The target is a DUF2237 domain-containing protein, with this sequence: MSPKNVLGTELKSCSCSPMTGWYRDGSCRTDISDQGMHTVCAVITEQFLSYSKAQGNDLSTPQIGFPGLKKGDHWCLCAPRWKEAFEDGMAPLIDLEATDESTLKLIDMDVLKKFSHNR

The starting binder is a nanobody (VHH), with this sequence: QVQLVESGGGLVQAGGSLRLSCAASGSSISDYFPGWYRQAPGKQRELVAVIYFDGSTRYADSVEGRSTISSDNAKNTVYLQLSSLKPEDTAVYYCNAYDPSGEGNPALADYWGQGTQVTVSS

Computed backbone of the complex, before any changes:
């Protein structure tokens, strides 16, 4: 069965530059082995990067196997990390077509729609 | 960086209940997404339950409605309550702590306990 996005349509690619996703295939698809639920295709901002670093999830510093994210990059974030950011008023916008439907187990559709980024 | 020790396994009759405990040390369990996995002989390890920062939970279909994961951050301990146990629940149960920091860095890894055996007799 093909992965679905939160809109109920076929899950689209999030980003291949940078190459994102739990399987590093550009997709925010997930399965039971992805305990972190890397399902939210977020549009990265400098504000979010600074916030995320302060929360102990530094996405801005390059590391071996990770290029570091910049403003404008799309990235498959852990759904619980996005929810934490939402509760702190710091959540980035989301590409809903590239956000896996399993995100709805943690975050209501009404919340996600408010953060929609137009492709 | 975190050490995990499971306890509470044992032999139980079908229909019975068990509470598994996972004591964490070296780091606070609240910095992780704790979870439980199980592995029956000859099968792949499978997720049973996960709890997230906001208290929300995720369960495998096979145990949904028959299991409850919870954490007690003051005791640095994670629990799995199993009820209505069936012989197919027989497995070694492993506590796990997924580190959600440094996303995309493969050097950051899950931490695992040694496992505790649960055996369900008919």
């Amino acid at each position: 069965m093909s992965p679905k996005n939160v809109l109920g349509t076929e899950l689209k690619s999030c980003s291949c530059s940078p190459m994102t996703g739990w399987y590093r295939d550009g997709s925010c698809r997930t399965d039971i082995s992805d305990q972190g639920m890397h399902t939210v295709c977020a549009v990265i901002t400098e504000q979010f990067l600074s916030y995320s670093k302060a929360q102990g999830n530094d996405l801005s510093t390059p590391q071996i196997g990770f290029p570091g994210l910049k403003k404008g990059d799309h990235w498959c974030l852990c759904a619980p990390r996005w929810k934490e950011a939402f509760e702190d008023g710091m959540a980035p916008l989301i590409d809903l077509e590239a956000t896996d439907e399993s995100t709805l187990k943690l975050i209501d559709m009404d919340v996600l729609k408010k953060f929609s980024h137009n492709r | 960086q975190v050490q995990l020790v499971e306890s509470g396994g044992g032999l139980v009759q079908a229909g019975g209940s068990l509470r598994l405990s996972c004591a964490a040390s070296g780091s606070s369990i609240s910095d992780y997404f704790p979870g439980w996995y199980r592995q029956a002989p000859g099968k792949q390890r499978e997720l049973v339950a996960v709890i997230y920062f906001d208290g929300s939970t995720r369960y495998a279909d096979s145990v949904e409605g028959r299991s409850t994961i919870s954490s007690d951050n003051a005791k640095n301990t994670v629990y799995l309550q199993l009820s209505s146990l069936k012989p197919e629940d027989t497995a070694v149960y492993y506590c796990n702590a997924y580190d959600p920091s440094g996303e995309g860095n493969p050097a950051l890894a899950d931490y695992w306990g040694q496992g505790t055996q649960v055996t369900v007799s008919s």

The site is built largely from target loops, which carry W22 and R24, the stretch from I32 to H38, N57 to L59, and Q63 to F66. Strand residues W75 to C78 and helical residues including P80, R81, K83, E84, E87 and L106 complete it. Numbering runs sequentially along each chain and follows no antibody scheme.

All complexes here are modelled, and the binding outcomes are predicted from them rather than measured. Each variant is compared with the parent, meaning the best design so far.

Does F33→T, in the binder's CDR1, leave binding intact?

No, it is predicted to impair binding. In the parent, F33 rests against the target's G36 and P80, while its backbone forms a hydrogen bond to target Q35. With threonine, the binder cannot be placed on the target with confidence. A small, branched side chain probably cannot cover the glycine and proline surface as a flat ring does. F33 stays.

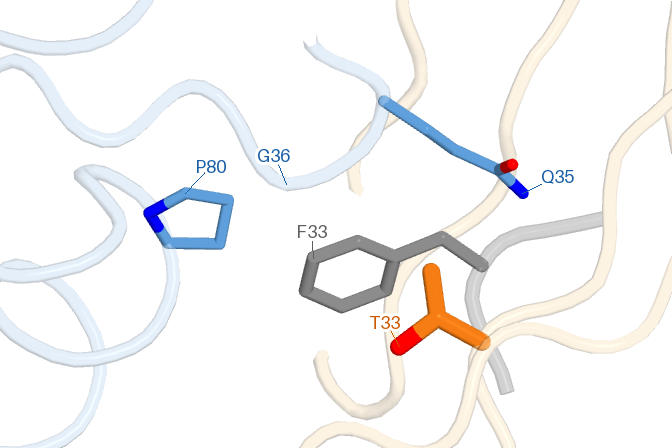
The F33→T replacement is shown with the old side chain in gray, the new one in orange, and target residues Q35, G36 and P80 in blue. Dashes in these pictures mark polar contacts in a single prediction; the discussion ignores those that don't recur across predictions.

Would you expect G104→H, in CDR3, to help this binder engage the target?

No, predicted engagement seems unaffected. The glycine backbone hydrogen-bonds to target R24. Histidine instead bonds to target Q63 and lies against Q63 and F66, while the backbone of binder E103 takes over the link to R24. The loop appears to rearrange its contacts for no net benefit, and the parent keeps G104.

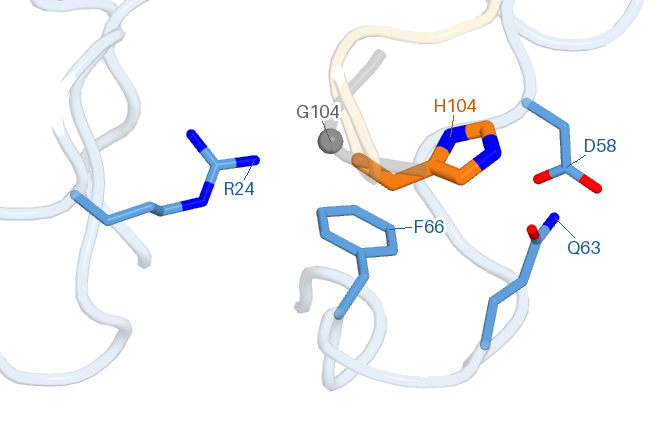
G104→H is shown with target residues R24, D58, Q63 and F66.

What is the expected binding outcome of Y52→T, in CDR2?

Binding is likely impaired relative to the parent. Y52 makes a hydrogen bond to the backbone of target Q35 and sits against target M37 and P80. The threonine variant gives no reliable bound arrangement. Both side chains carry a hydroxyl, but threonine is presumably too short to reach the same backbone or fill the space the ring leaves. Y52 is retained.

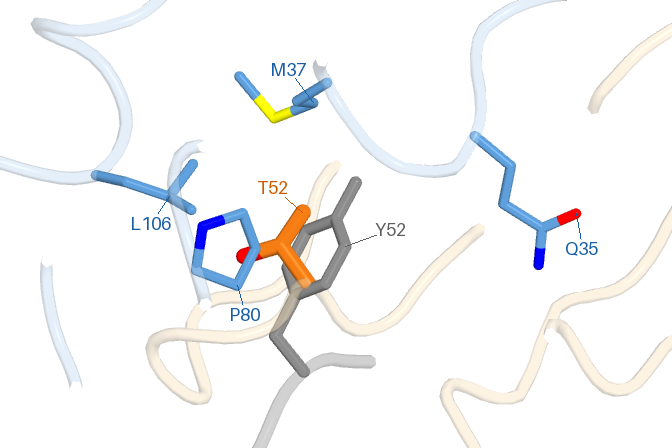
The Y52→T variant is laid onto the parent's pose, beside target Q35, M37, P80 and L106.

Please excuse the basic question, but what does S56→L/G102→D do to affinity for the target?

It raises the predicted affinity. In CDR2, S56 only grazes target L106, whereas leucine settles against both L106 and K83. In CDR3, G102 has a backbone hydrogen bond to target N57, whereas aspartate in this model merely brushes target Q63. Elsewhere, binder Y37 gains a hydrogen bond to the backbone of target I32, binder F53 meets target E84, and binder D54 loses its salt bridge to target K83.

Leucine plausibly suits the nonpolar surface formed by L106 and the hydrocarbon stem of K83, but the replacements arrive together and neither can take the credit alone. Both pass into the new parent.

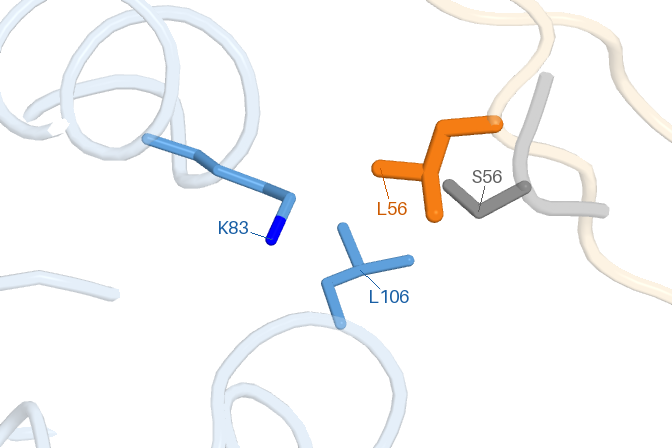
S56→L is shown with target K83 and L106.

Compare the L56→M variant with the parent: which binds the target more tightly?

Neither; they look equivalent in the prediction. Leucine contacts target K83 and L106, while methionine keeps K83 and exchanges L106 for P80. This suggests that the patch accepts hydrophobic side chains of similar size without demanding one exact shape. L56 remains.

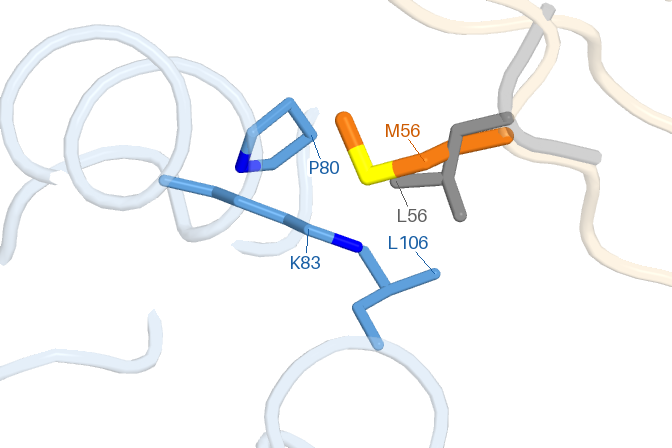
L56→M is shown with target P80, K83 and L106.

Does the D54→N variant show enhanced affinity over the parent?

Yes, its computed affinity is enhanced. In the parent, this CDR2 aspartate no longer pairs with target K83, and it sits close to the negative charge of target E87. Asparagine has nearly the same shape, carries no charge and can donate a hydrogen bond, which it does to E87. The gain probably comes from turning a repulsion into an attraction. N54 is carried forward.

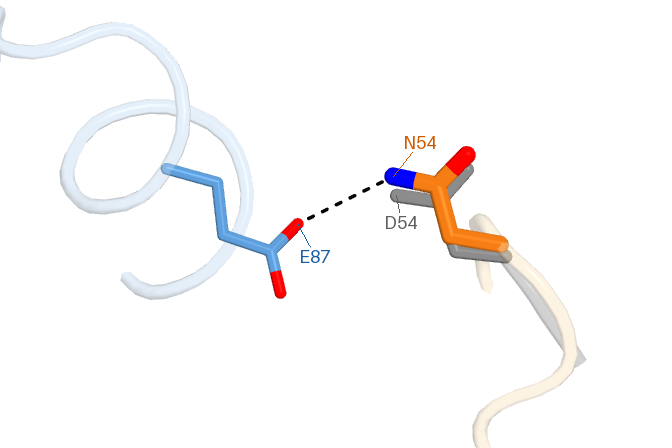
D54→N is shown with target E87.

Does S101→D, in CDR3, leave binding intact?

Yes, predicted binding is essentially untouched. Serine makes only glancing contact with target G56, N57 and R81. Aspartate presses against N57 and forms a salt bridge with R81, and binder P106 comes to rest on target W22. The new contacts bring no clear advantage, perhaps because stripping water from the charged groups costs about as much as pairing them returns. The parent keeps S101.

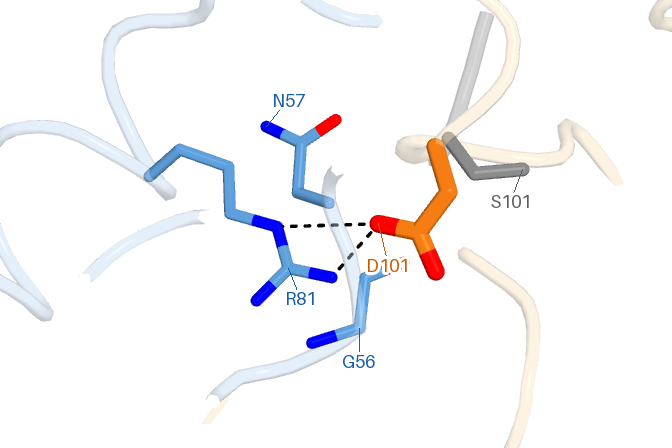
S101→D is shown with target G56, N57 and R81.

Would you expect F53→H/G104→P to help the binder engage the target?

No, the pair is predicted to hinder engagement. In CDR2, F53 lies along target R81 and E84; histidine stays against E84 and hydrogen-bonds to it, but leaves R81. In CDR3, G104 skims target L59, Q63 and F66, while proline sits firmly against F66. Binder R58 also gains a hydrogen bond to the backbone of target D34, and binder P100 meets R81.

These contacts do not readily explain the decline. Proline may restrict a loop that needs flexibility, or the phenyl ring may be missed, and this variant cannot separate the two. Neither replacement is kept.

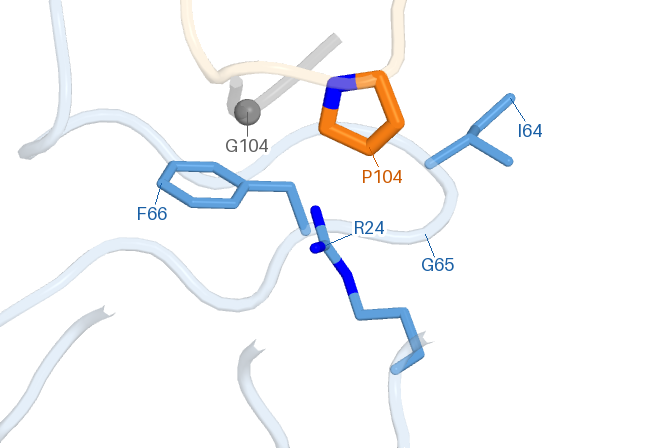
G104→P is shown with the old binder laid onto the new pose, beside target R24, I64, G65 and F66.

How is Y52→F/A107→G expected to bind relative to the parent?

It is expected to bind less well. Phenylalanine preserves the tyrosine's contacts with target P80 and L106 and adds M37, but without the hydroxyl it loses the hydrogen bond to the target's Q35 backbone. In CDR3, A107 has no lasting contact with the target, and glycine only just reaches target W22, against which binder P106 now settles.

The missing hydrogen bond is a plausible cause, and together with the threonine result it suggests that position 52 needs a hydroxyl held at the end of a ring. Glycine could also loosen CDR3, however, so the cause is uncertain. The parent is unchanged.

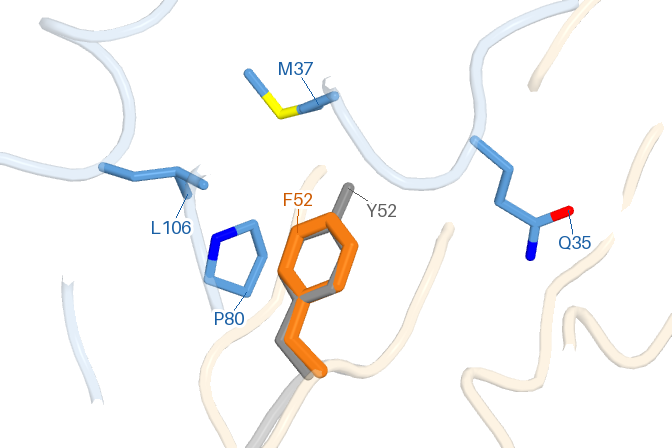
Y52→F is shown with target Q35, M37, P80 and L106.

What does L56→E do to affinity for the target?

It sharply reduces the predicted affinity. Leucine lies against target K83 and L106, and with glutamate no trustworthy complex emerges. A nearby lysine might seem to invite an acid, but the similar showing of leucine and methionine suggests that this spot mainly offers nonpolar surface, where a carboxylate would be costly to bury. L56 stays.

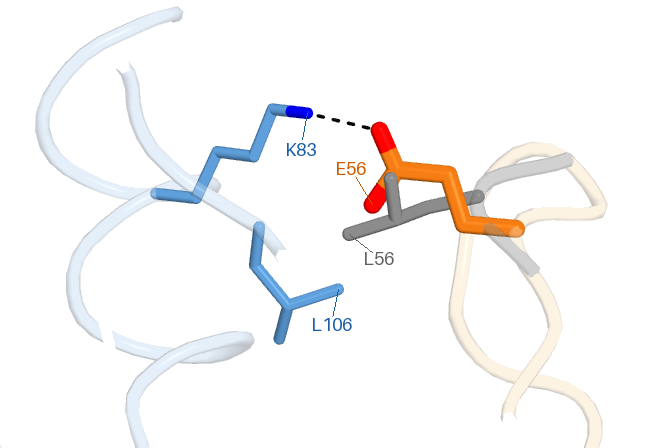
L56→E is shown with target K83 and L106.

Which binds the target more tightly, the Y98→W/S101→E variant or the parent?

The parent does, by a wide predicted margin. In CDR3, Y98 contacts target W22, Q35, G36 and H38 and hydrogen-bonds to H38. Tryptophan still touches Q35, G36 and H38 but loses W22 and the hydrogen bond. Glutamate trades the serine's light contacts with target G56, N57 and R81 for a closer one with G56, without the salt bridge that aspartate makes. Binder P106 again meets target W22.

The larger ring may crowd the target loop, or the longer acid may leave its charge without a partner. Either or both could be responsible, and both are dropped.

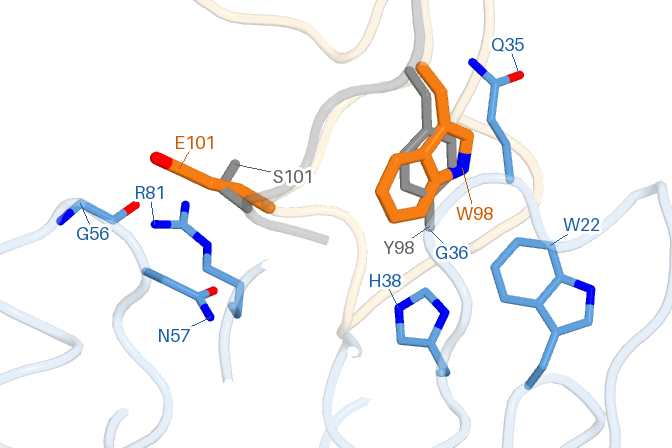
Y98→W/S101→E is shown with target W22, Q35, G36, H38, G56, N57 and R81.

Does the P106→E variant show enhanced affinity over the parent?

No, its modelled affinity is diminished. This CDR3 proline makes only faint contact with target R24, whereas glutamate forms a salt bridge with R24 and leans on target W22. The contacts alone would suggest a gain, so they do not explain the result. Proline may help hold the loop in shape, and it is retained.

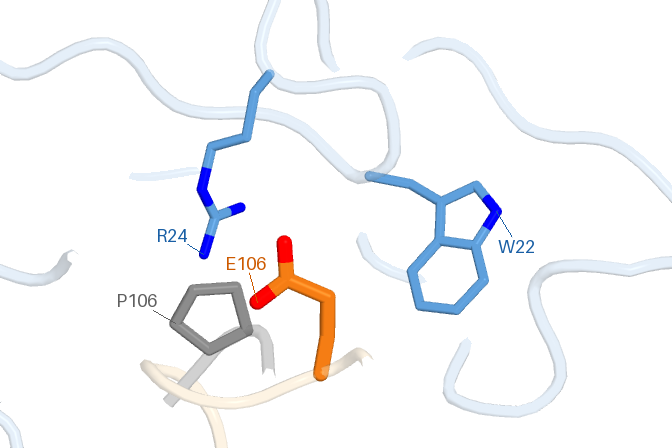
P106→E is shown with target W22 and R24.

Does T57→N, in CDR2, leave binding intact?

Yes, computed binding is about the same. Threonine and asparagine alike sit at the fringe of the interface, scarcely reaching target L106. Binder Y52 gains contact with target M37 and binder E103 gains a hydrogen bond to target W75, while binder L56 slips away from target K83. These shifts seem to balance out, and T57 stays.

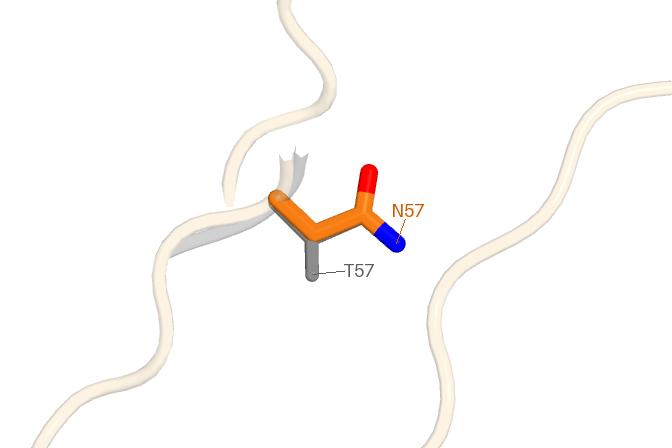
T57→N is shown with no target residue close enough to be drawn.

Would you expect N96→L, at the base of CDR3, to help engagement?

No, it is predicted to hinder it. N96 hydrogen-bonds to target Q35. Leucine still touches Q35, but its side chain cannot form that bond, and a new contact between binder P106 and target W22 does not make up the difference. A glutamine surrounded by binder residues probably needs polar partners in place of the water it gives up. N96 is kept.

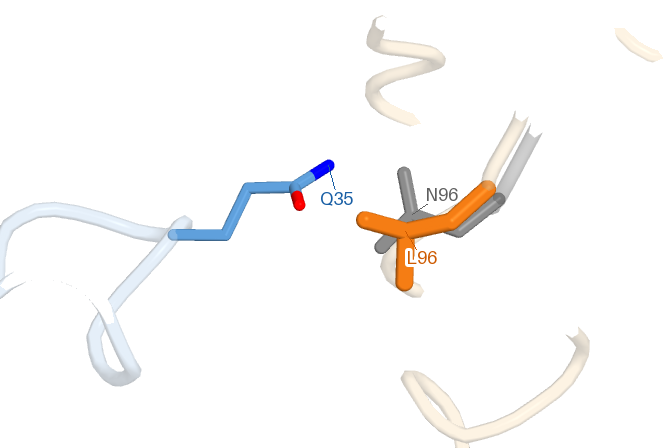
N96→L is shown with target Q35.

What is the expected binding outcome of Y98→V relative to the parent?

Binding is predicted to improve. Tyrosine spreads across target W22, Q35, G36 and H38 and bonds to H38, while valine touches only Q35. Other residues gain, however: the backbone of binder S101 now hydrogen-bonds to H38, binder Y37 rests on target I32, and binder L56 reaches target P80. The smaller side chain may let the whole binder seat more closely. That reading also fits the poor result with tryptophan, although that variant carries a second replacement. V98 is carried forward.

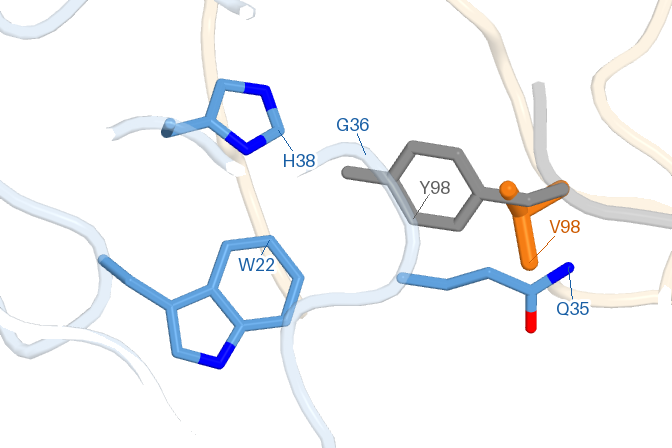
Y98→V is shown with target W22, Q35, G36 and H38.

Which design comes out best overall?

It is the one carrying D54→N/S56→L/Y98→V/G102→D. It is predicted to bind far better than the starting nanobody, with moderate confidence in the modelled interface.

Its sequence is: QVQLVESGGGLVQAGGSLRLSCAASGSSISDYFPGWYRQAPGKQRELVAVIYFNGLTRYADSVEGRSTISSDNAKNTVYLQLSSLKPEDTAVYYCNAVDPSDEGNPALADYWGQGTQVTVSS

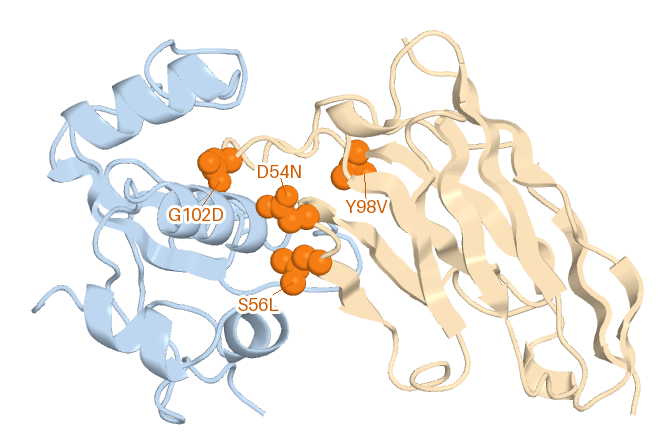
The whole final complex is shown with the target in pale blue, the binder in pale orange, and the side chains that differ from the start as orange spheres.

So what does this target want from a binder?

The predictions favor a binder that surrounds target Q35 with hydrogen-bonding partners: Y37, Y52, N96 and the backbone of F33. They prefer an aromatic ring at binder position 33 against target G36 and P80, tyrosine at 52 and a polar amide at 96. At 98, compact valine is favored over tyrosine. Facing the target's helical residues, they favor a hydrophobic leucine or methionine at 56, near P80, K83 and L106, and a neutral hydrogen-bond donor at 54, beside E87.

In the final model, CDR3 holds target R24, H38, N57, W75 and R81 largely through its backbone. Binder D102 also nestles among target N57, L59, L77 and R81 and bonds to the C78 backbone, though its contribution is never isolated.

The predictions disfavor threonine at binder positions 33 and 52, leucine at 96, and an acid at 54, 106 or especially 56. They also disfavor F53→H/G104→P, Y52→F/A107→G and, strongly, Y98→W/S101→E, each judged only as a pair. Added salt bridges to target R24 or R81 bring no predicted gain, while relieving a like-charge pairing and trimming bulk beside Q35 do.